Side-chain replacements in a minibinder directed at ribosomal protein uL24

The target was uL24, a protein of the large subunit of the bacterial ribosome. Its binding site lay across several strands and adjoining loops, where hydrophobic side chains were interspersed with charged, mostly basic ones.

Target sequence: MKHKTKIKKGDSVVIISGKDKGKNAKILKVFPDREKILVEGVAIKKIHKRPRKSGQKGEIISAPSPIHISNAMLYCGHCGRGSRAGFHELEGAKKIRICKKCKNEI

Starting binder, 83 residues: MSEKAIEILKKLEEEILNKYGDSKDLNDDFFYKIDRLLLKLDPKLDLWEVAPEAYYDSFFDKKNPYSASEIVEMVKEKLIEMQ

Backbone model:
Amino acid sequence: MKHKTKIKKGDSVVIISGKDKGKNAKILKVFPDREKILVEGVAIKKIHKRPRKSGQKGEIISAPSPIHISNAMLYCGHCGRGSRAGFHELEGAKKIRICKKCKNEI
Amino acid sequence: MSEKAIEILKKLEEEILNKYGDSKDLNDDFFYKIDRLLLKLDPKLDLWEVAPEAYYDSFFDKKNPYSASEIVEMVKEKLIEMQ
């Protein structure tokens, strides 16, 4: 995995390449075996929904599509930008993920 | 149809339908299992490429979710179409 710190559903990320560069949003889903993530509002594509039996009408909807994890960085709200993550060990061997620059939890 | 594709179709029945049946209450485990089967067939395939409308309706807009069996059928149809 290109990132040393595992990312998870609900993490905030900033997009660092492509047409969505600069967008900051939450991870909706992680595809670990494919190294891809689904990010809210990112890589929006149109889906042509097939008619279901009772509806009989197709629809066109817009939804986020997966992007490769290398196109995103964890976002630190305190620093206001993409940041590398580290860990801070709490009592009882519990770990929290922190921003390496400002040391706040991310 | 290739031997690999035939094997994946069988596993969709055995691993997915046996566990989920006609459930519309689908979790990350369901999506992970289908995605791993697609990955074994072709690294470029995922559920988004094969059945994006089911992925959207079962993940984002849950007003009219697909059942597991409906999603498996959509996946099977797409795999056959691609051969």

All structures, and every gain, loss or lack of change described here, were estimated by computation and not measured. Each variant was made from and compared with the baseline, meaning the best design up to that point.

1. Arg36Ile was expected to leave binding as it was. In the binder's second helix, Arg36 had formed a salt bridge with target Asp33, which the uncharged isoleucine only grazed. The bridge from binder Asp28 to target Lys29 also disappeared. Neither pairing seemed essential, perhaps because water competes well for charged groups.

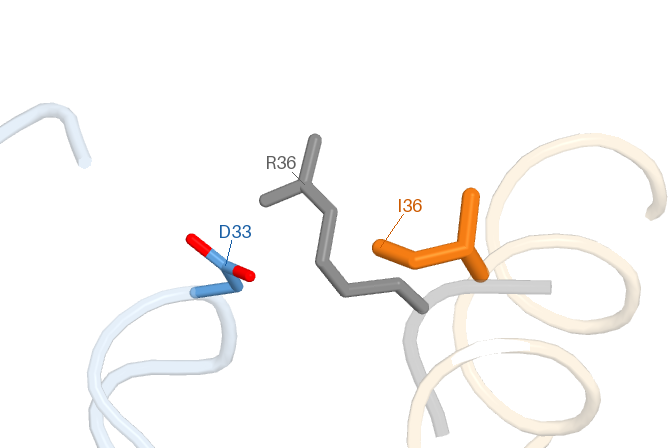
Arg36Ile beside target Asp33, with the old side chain in gray, the new one in orange and the target in blue. In every panel, a dashed line is a polar contact in that particular model; only those that persist from model to model count as bonds in the text.

2. Variant Glu77Ala was classed as affinity-preserving in the prediction. Glu77, in the fourth helix, had paired with target Arg50, whereas alanine made no lasting contact. Binder Glu53 also bridged to that arginine in the baseline, which may have made Glu77 redundant.

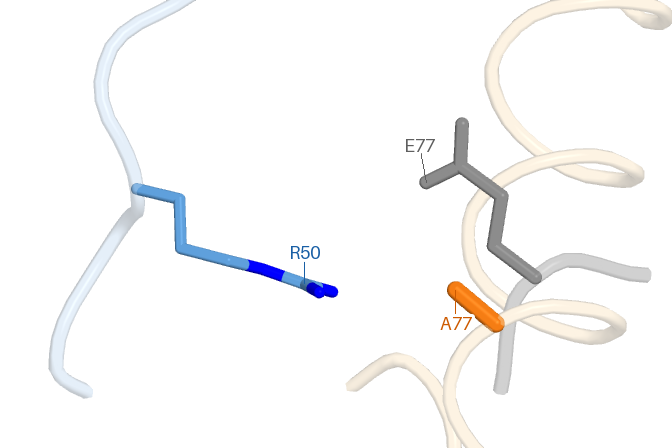
Glu77Ala near target Arg50.

3. With Glu53Gly, computed binding came out about equal to that of the baseline. This third-helix glutamate had rested against target Lys49 and bridged to Arg50, while glycine merely brushed target Ile47 and Lys49. Either of these acidic partners of Arg50 could thus apparently be spared on its own.

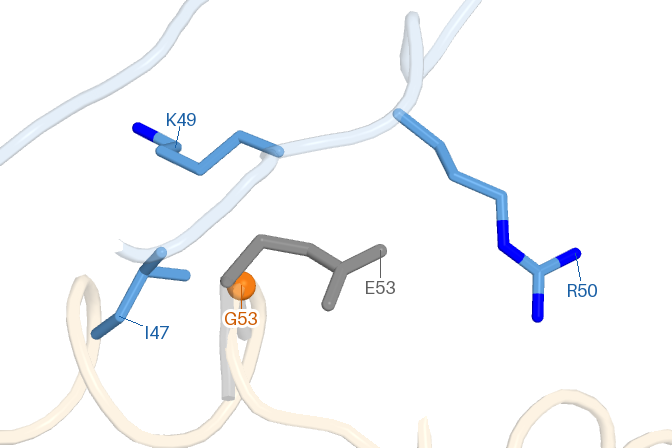
Glu53Gly with target Ile47, Lys49 and Arg50.

4. The predicted outcome for Tyr55Asn, relative to the baseline, was a large loss. Tyr55, also in the third helix, had laid its ring against target Phe31 and Leu38, and the variant could not be placed reliably on the target. Asparagine is small and polar, and probably could not cover this hydrophobic patch.

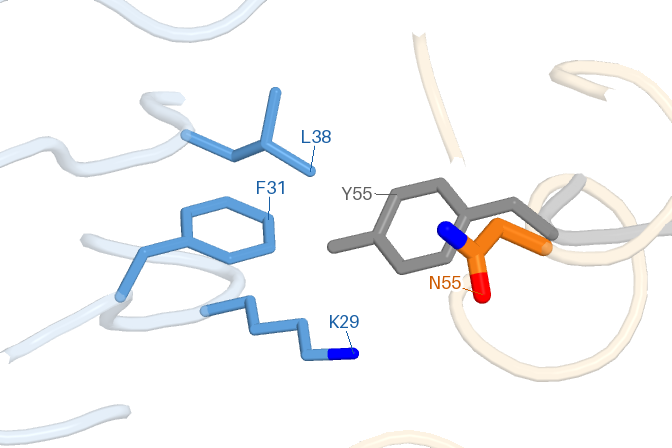
Tyr55Asn with target Lys29, Phe31 and Leu38.

5. The Asp35Glu/Leu45Pro/Pro52Phe/Glu70Met variant's engagement with the target was predicted to fade sharply, and no dependable binding arrangement emerged. In the baseline, Asp35 of the second helix had held target Arg34 through packing, a salt bridge and a backbone hydrogen bond, and the backbone of loop residue Leu45 had bonded to the same arginine. Pro52 in the third helix had touched target Ile47, and Glu70 in the fourth had paired with target Arg52. A longer acid and a backbone-restricting proline may have distorted the pocket around Arg34, but no replacement could be blamed individually.

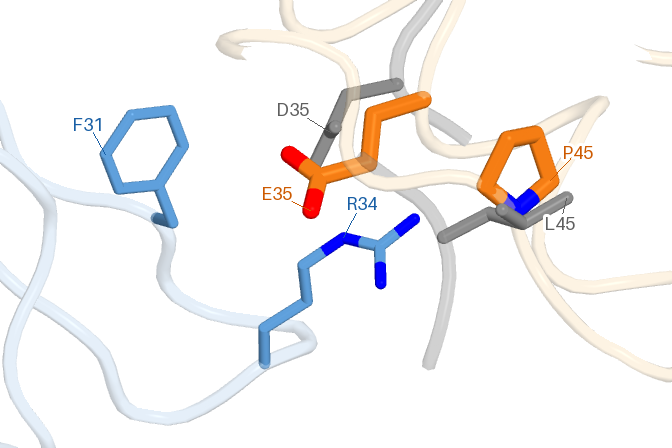
Asp35Glu and Leu45Pro with target Phe31 and Arg34, the variant laid onto the earlier design's pose.

6. Lys33Glu/Pro65Ala/Tyr66Pro/Leu79Ile on the binder left modelled binding flat against the baseline. Helical positions 33 and 79 had no persistent target contact before or after. In the loop preceding the fourth helix, Tyr66 had leaned on target Arg52 and Pro65 had skimmed it, and neither successor kept that contact. Binder Glu53 gained a hydrogen bond to the backbone of target Arg50, so the loop contacts were either of little value here or offset.

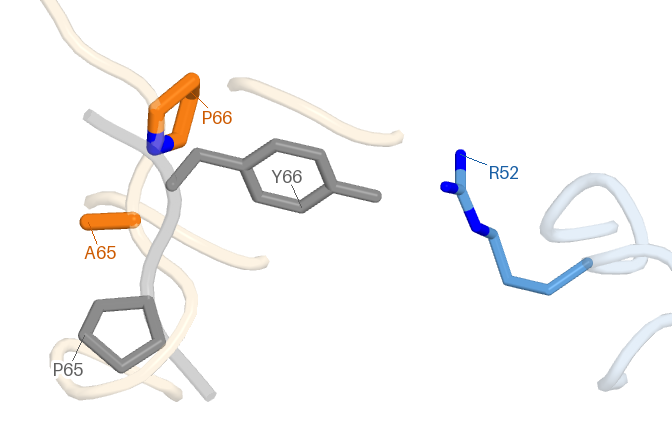
Tyr66Pro and Pro65Ala near target Arg52.

7. Arg36Lys was expected to make no real difference to binding. Lysine retained the positive charge but did not sustain the salt bridge to target Asp33. Together with the isoleucine variant, this suggested that the bridge contributed little.

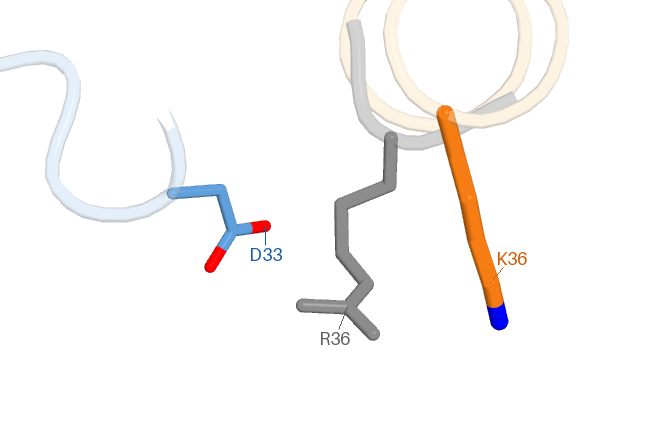
Arg36Lys near target Asp33.

8. Variant Lys44Tyr was computed to be affinity-preserving. The position lay in the loop after the second helix, and neither residue engaged the target consistently. The added ring presumably had no surface within reach to bury.

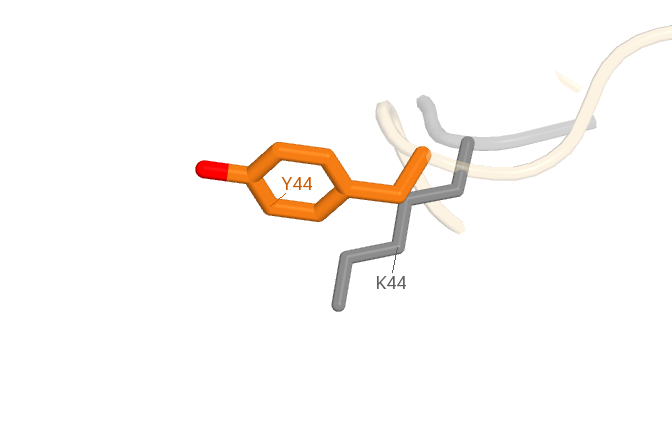
Lys44Tyr, with no target residue close enough to be drawn.

9. With Phe31Lys/Glu53Val/Tyr56Phe/Phe59Tyr, predicted binding came out weaker than for the baseline, and the variant's placement was uncertain. In the third helix, Tyr56 had covered target Ile47, Ile61 and Ala63, Phe59 had lain against target Lys29, and Glu53 had met target Lys49 and Arg50. Binder Phe31, in the second helix, had made no regular contact, although a charge there might have unsettled the binder's own packing. Loss of the Glu53 side chain had been tolerated earlier, but the cause here remained unresolved.

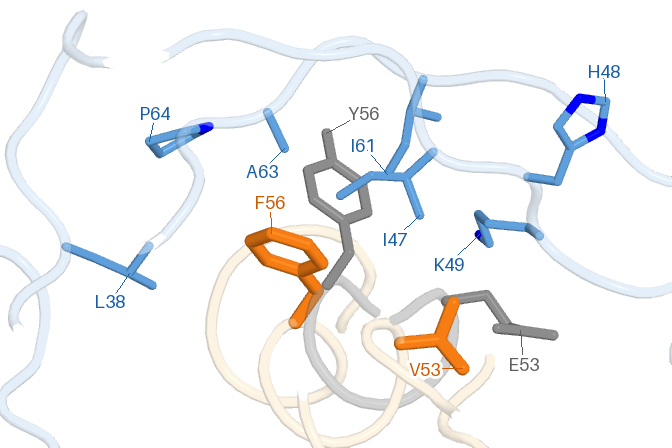
Tyr56Phe and Glu53Val with target Leu38, Ile47, His48, Lys49, Ile61, Ala63 and Pro64.

10. The computed outcome for Phe60Val, with the baseline as the point of comparison, was a large gain, and the variant became the new baseline. Phe60 had reached from the third helix to target Leu28, Leu38 and Pro64, whereas valine touched only Leu38. Elsewhere, binder Tyr32 settled against target Val30, and the backbone of binder Phe59 formed a hydrogen bond to target Lys29. Binder Trp48 and Tyr56 left target Ile47, Glu70 lost its bridge to target Arg52, and binder Lys62 approached the like charge of Lys29. The contacts alone did not account for so large a gain, although a smaller hydrophobic side chain may have let the helix seat more comfortably.

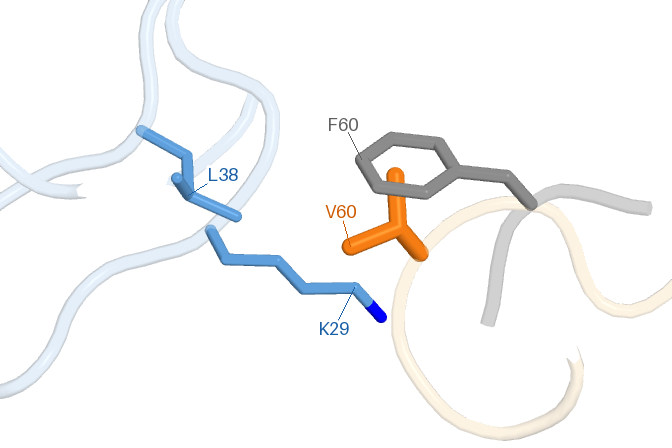
Phe60Val with target Lys29 and Leu38, the old binder laid onto the new pose.

11. The Asn64Gln variant's engagement with the target was predicted to weaken. Loop residue Asn64 had hydrogen-bonded to target Arg52 through both backbone and side chain, but glutamine kept no stable contact. The links from binder Tyr32 to target Val30 and from Phe59 to target Lys29 also went. Binder Trp48 and Tyr55 now met target Ile47, and Glu53 bridged to Arg52, apparently without making up the difference. The extra methylene may have spoiled a geometry suited to a short side chain.

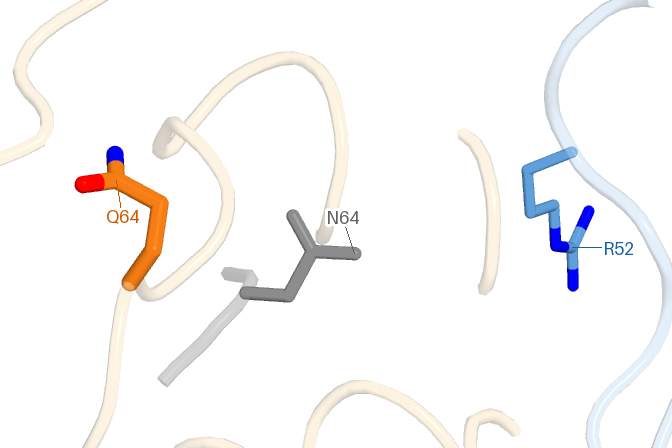
Asn64Gln near target Arg52.

12. Tyr55Phe on the binder raised predicted binding above the baseline, and it was carried forward. In the Val60 design, Tyr55 had contacted target Leu38 and Pro66 and hydrogen-bonded to the backbone of target Pro64. Phenylalanine lay instead against target Lys29, Phe31 and Leu38, and the binder's own Phe31 joined it on target Lys29 and Phe31. The gain came despite the loss of the Tyr32–Val30 and Phe59–Lys29 links and a closer approach of binder Asp35 to acidic target Asp33. Read alongside Tyr55Asn, this suggested that the ring was what mattered, and that it fitted the hydrophobic patch better without a hydroxyl.

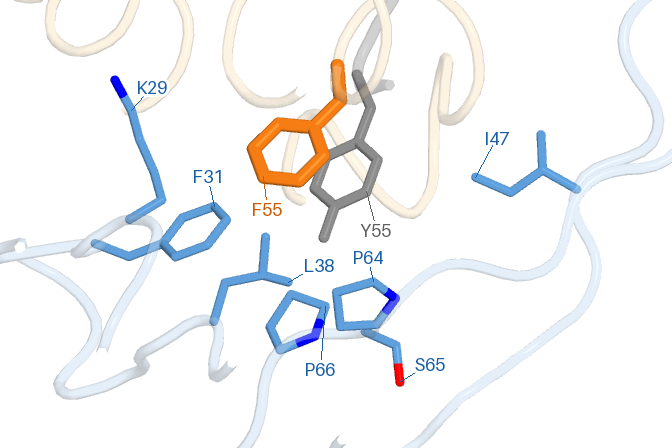
Tyr55Phe with target Lys29, Phe31, Leu38, Ile47, Pro64, Ser65 and Pro66.

13. Asp46Ile/Trp48Leu/Phe59Gln/Pro65Glu was expected to weaken binding, and the binder shifted on the target. In the loop after the second helix, Asp46 had touched target Phe31 and Arg34 and bridged to target Lys36, while isoleucine retained only Phe31. Nearby Trp48 had spanned target Lys45, Ser65 and Pro66, of which leucine reached only Pro66. Gln59 turned a marginal contact with target Lys29 into a hydrogen bond, and Glu65 preserved the backbone bond to target Arg52. Binder Phe31 also lost its target contacts. The reduced packing and missing charge were plausible causes, though neither was tested alone.

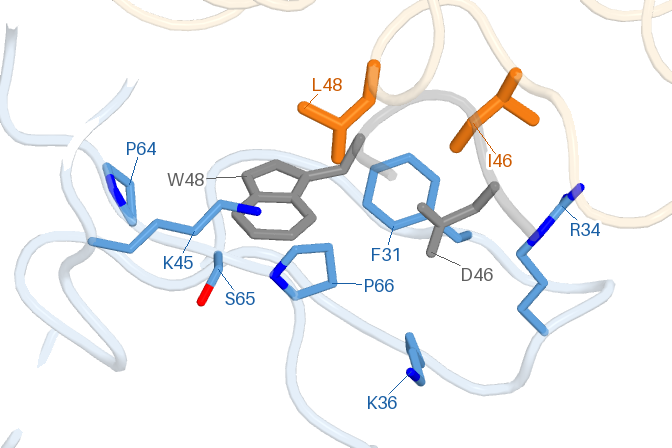
Trp48Leu and Asp46Ile with target Phe31, Arg34, Lys36, Lys45, Pro64, Ser65 and Pro66.

14. Variant Pro65Gly was modelled as affinity-lowering. Both residues hydrogen-bonded to target Arg52 through the backbone, so the direct contact did not explain the decline. That arginine exchanged binder Asp57 for Glu70 as its salt-bridge partner and came near the like charge of binder Lys24. Glycine may have loosened the loop in this sequence context.

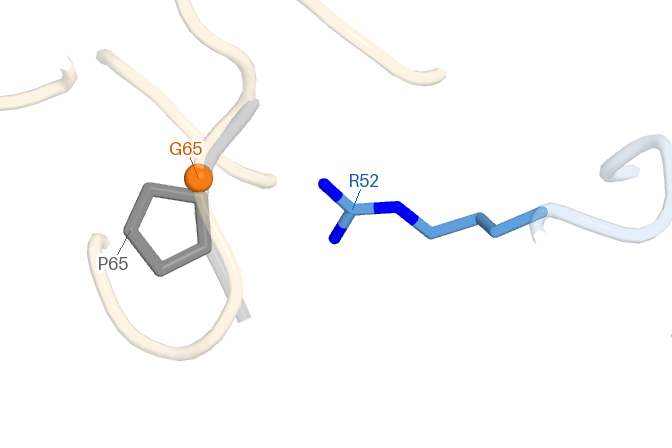
Pro65Gly beside target Arg52.

15. With Arg36Ala/Leu39Lys/Asp46Glu/Glu70Lys, computed binding came out far weaker than for the baseline, with no trustworthy placement on the target. Leu39, in the second helix, had rested on target Asp33 and Arg34, and Asp46 had met target Phe31, Arg34 and Lys36. Arg36 had bridged to target Asp33, and Glu70 had only just reached target Arg52. Since other replacements of Arg36 had been tolerated, suspicion fell on the lysines introduced near target arginines and on the lengthened acid, although these effects could not be separated.

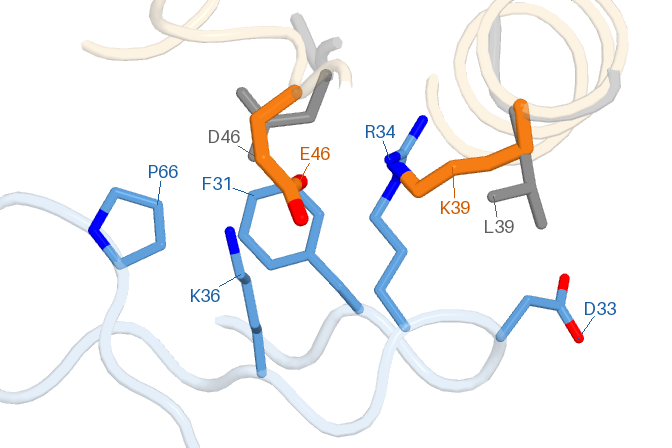
Asp46Glu and Leu39Lys with target Phe31, Asp33, Arg34, Lys36 and Pro66, the variant laid onto the earlier design's pose.

16. The predicted outcome for Lys33Glu/Ser58Asn/Asn64Asp/Pro65Gly, set against the baseline, was a gain, and all the replacements were retained. Helical positions 33 and 58 stayed clear of the target. Asp64 and Gly65 kept the backbone bonds to target Arg52, although the side-chain bond of Asn64 was lost. Target Arg50 gained a hydrogen bond from the backbone of binder Val50 and packing from Glu53, and binder Asp35 drew away from target Asp33. Conversely, Tyr56 left target Ile61, Asp57 lost its bridge to Arg52, and binder Lys24 neared that arginine. Pro65Gly alone had been unfavourable, so its companions apparently outweighed or altered its effect. Added negative charge may have suited the basic target, but no replacement could be credited singly.

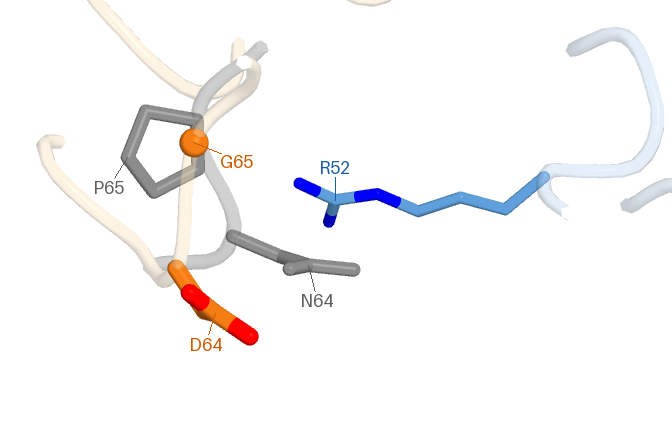
Asn64Asp and Pro65Gly beside target Arg52.

The best design overall therefore carried Lys33Glu/Tyr55Phe/Ser58Asn/Phe60Val/Asn64Asp/Pro65Gly. It was predicted to bind far better than the starting design, and its interface was modelled with confidence.

Final binder: MSEKAIEILKKLEEEILNKYGDSKDLNDDFFYEIDRLLLKLDPKLDLWEVAPEAFYDNFVDKKDGYSASEIVEMVKEKLIEMQ

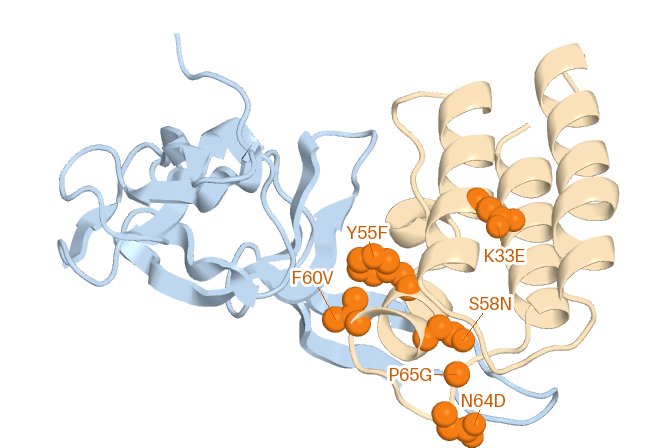
The final complex, with the target in pale blue, the binder in pale orange and the side chains that differ from the start as orange spheres.

The predictions favoured a hydrophobic face on the third helix, sized to fit the target's strands. The clearest preferences were for phenylalanine at binder position 55, against target Lys29, Phe31 and Leu38, and for compact valine at position 60, beside target Leu28 and Leu38. Binder Trp48, Pro52 and Tyr56 extended this surface around target Ile47, while Asp35, Leu39, Asp46 and the backbone of Pro43 and Leu45 surrounded target Arg34. Short acids at 35 and 46, a nonpolar residue at 39 and a broad ring at 48 appeared worth keeping, though that evidence came only from combined replacements. At position 64, asparagine or aspartate was compatible with backbone bonding to target Arg52, whereas the salt bridges from positions 36, 53 and 77 seemed individually dispensable. The predictions argued against a small polar residue at 55, a bulky ring at 60, glutamine at 64, glycine at 65 on its own and, more tentatively, new positive charge near the target's arginines.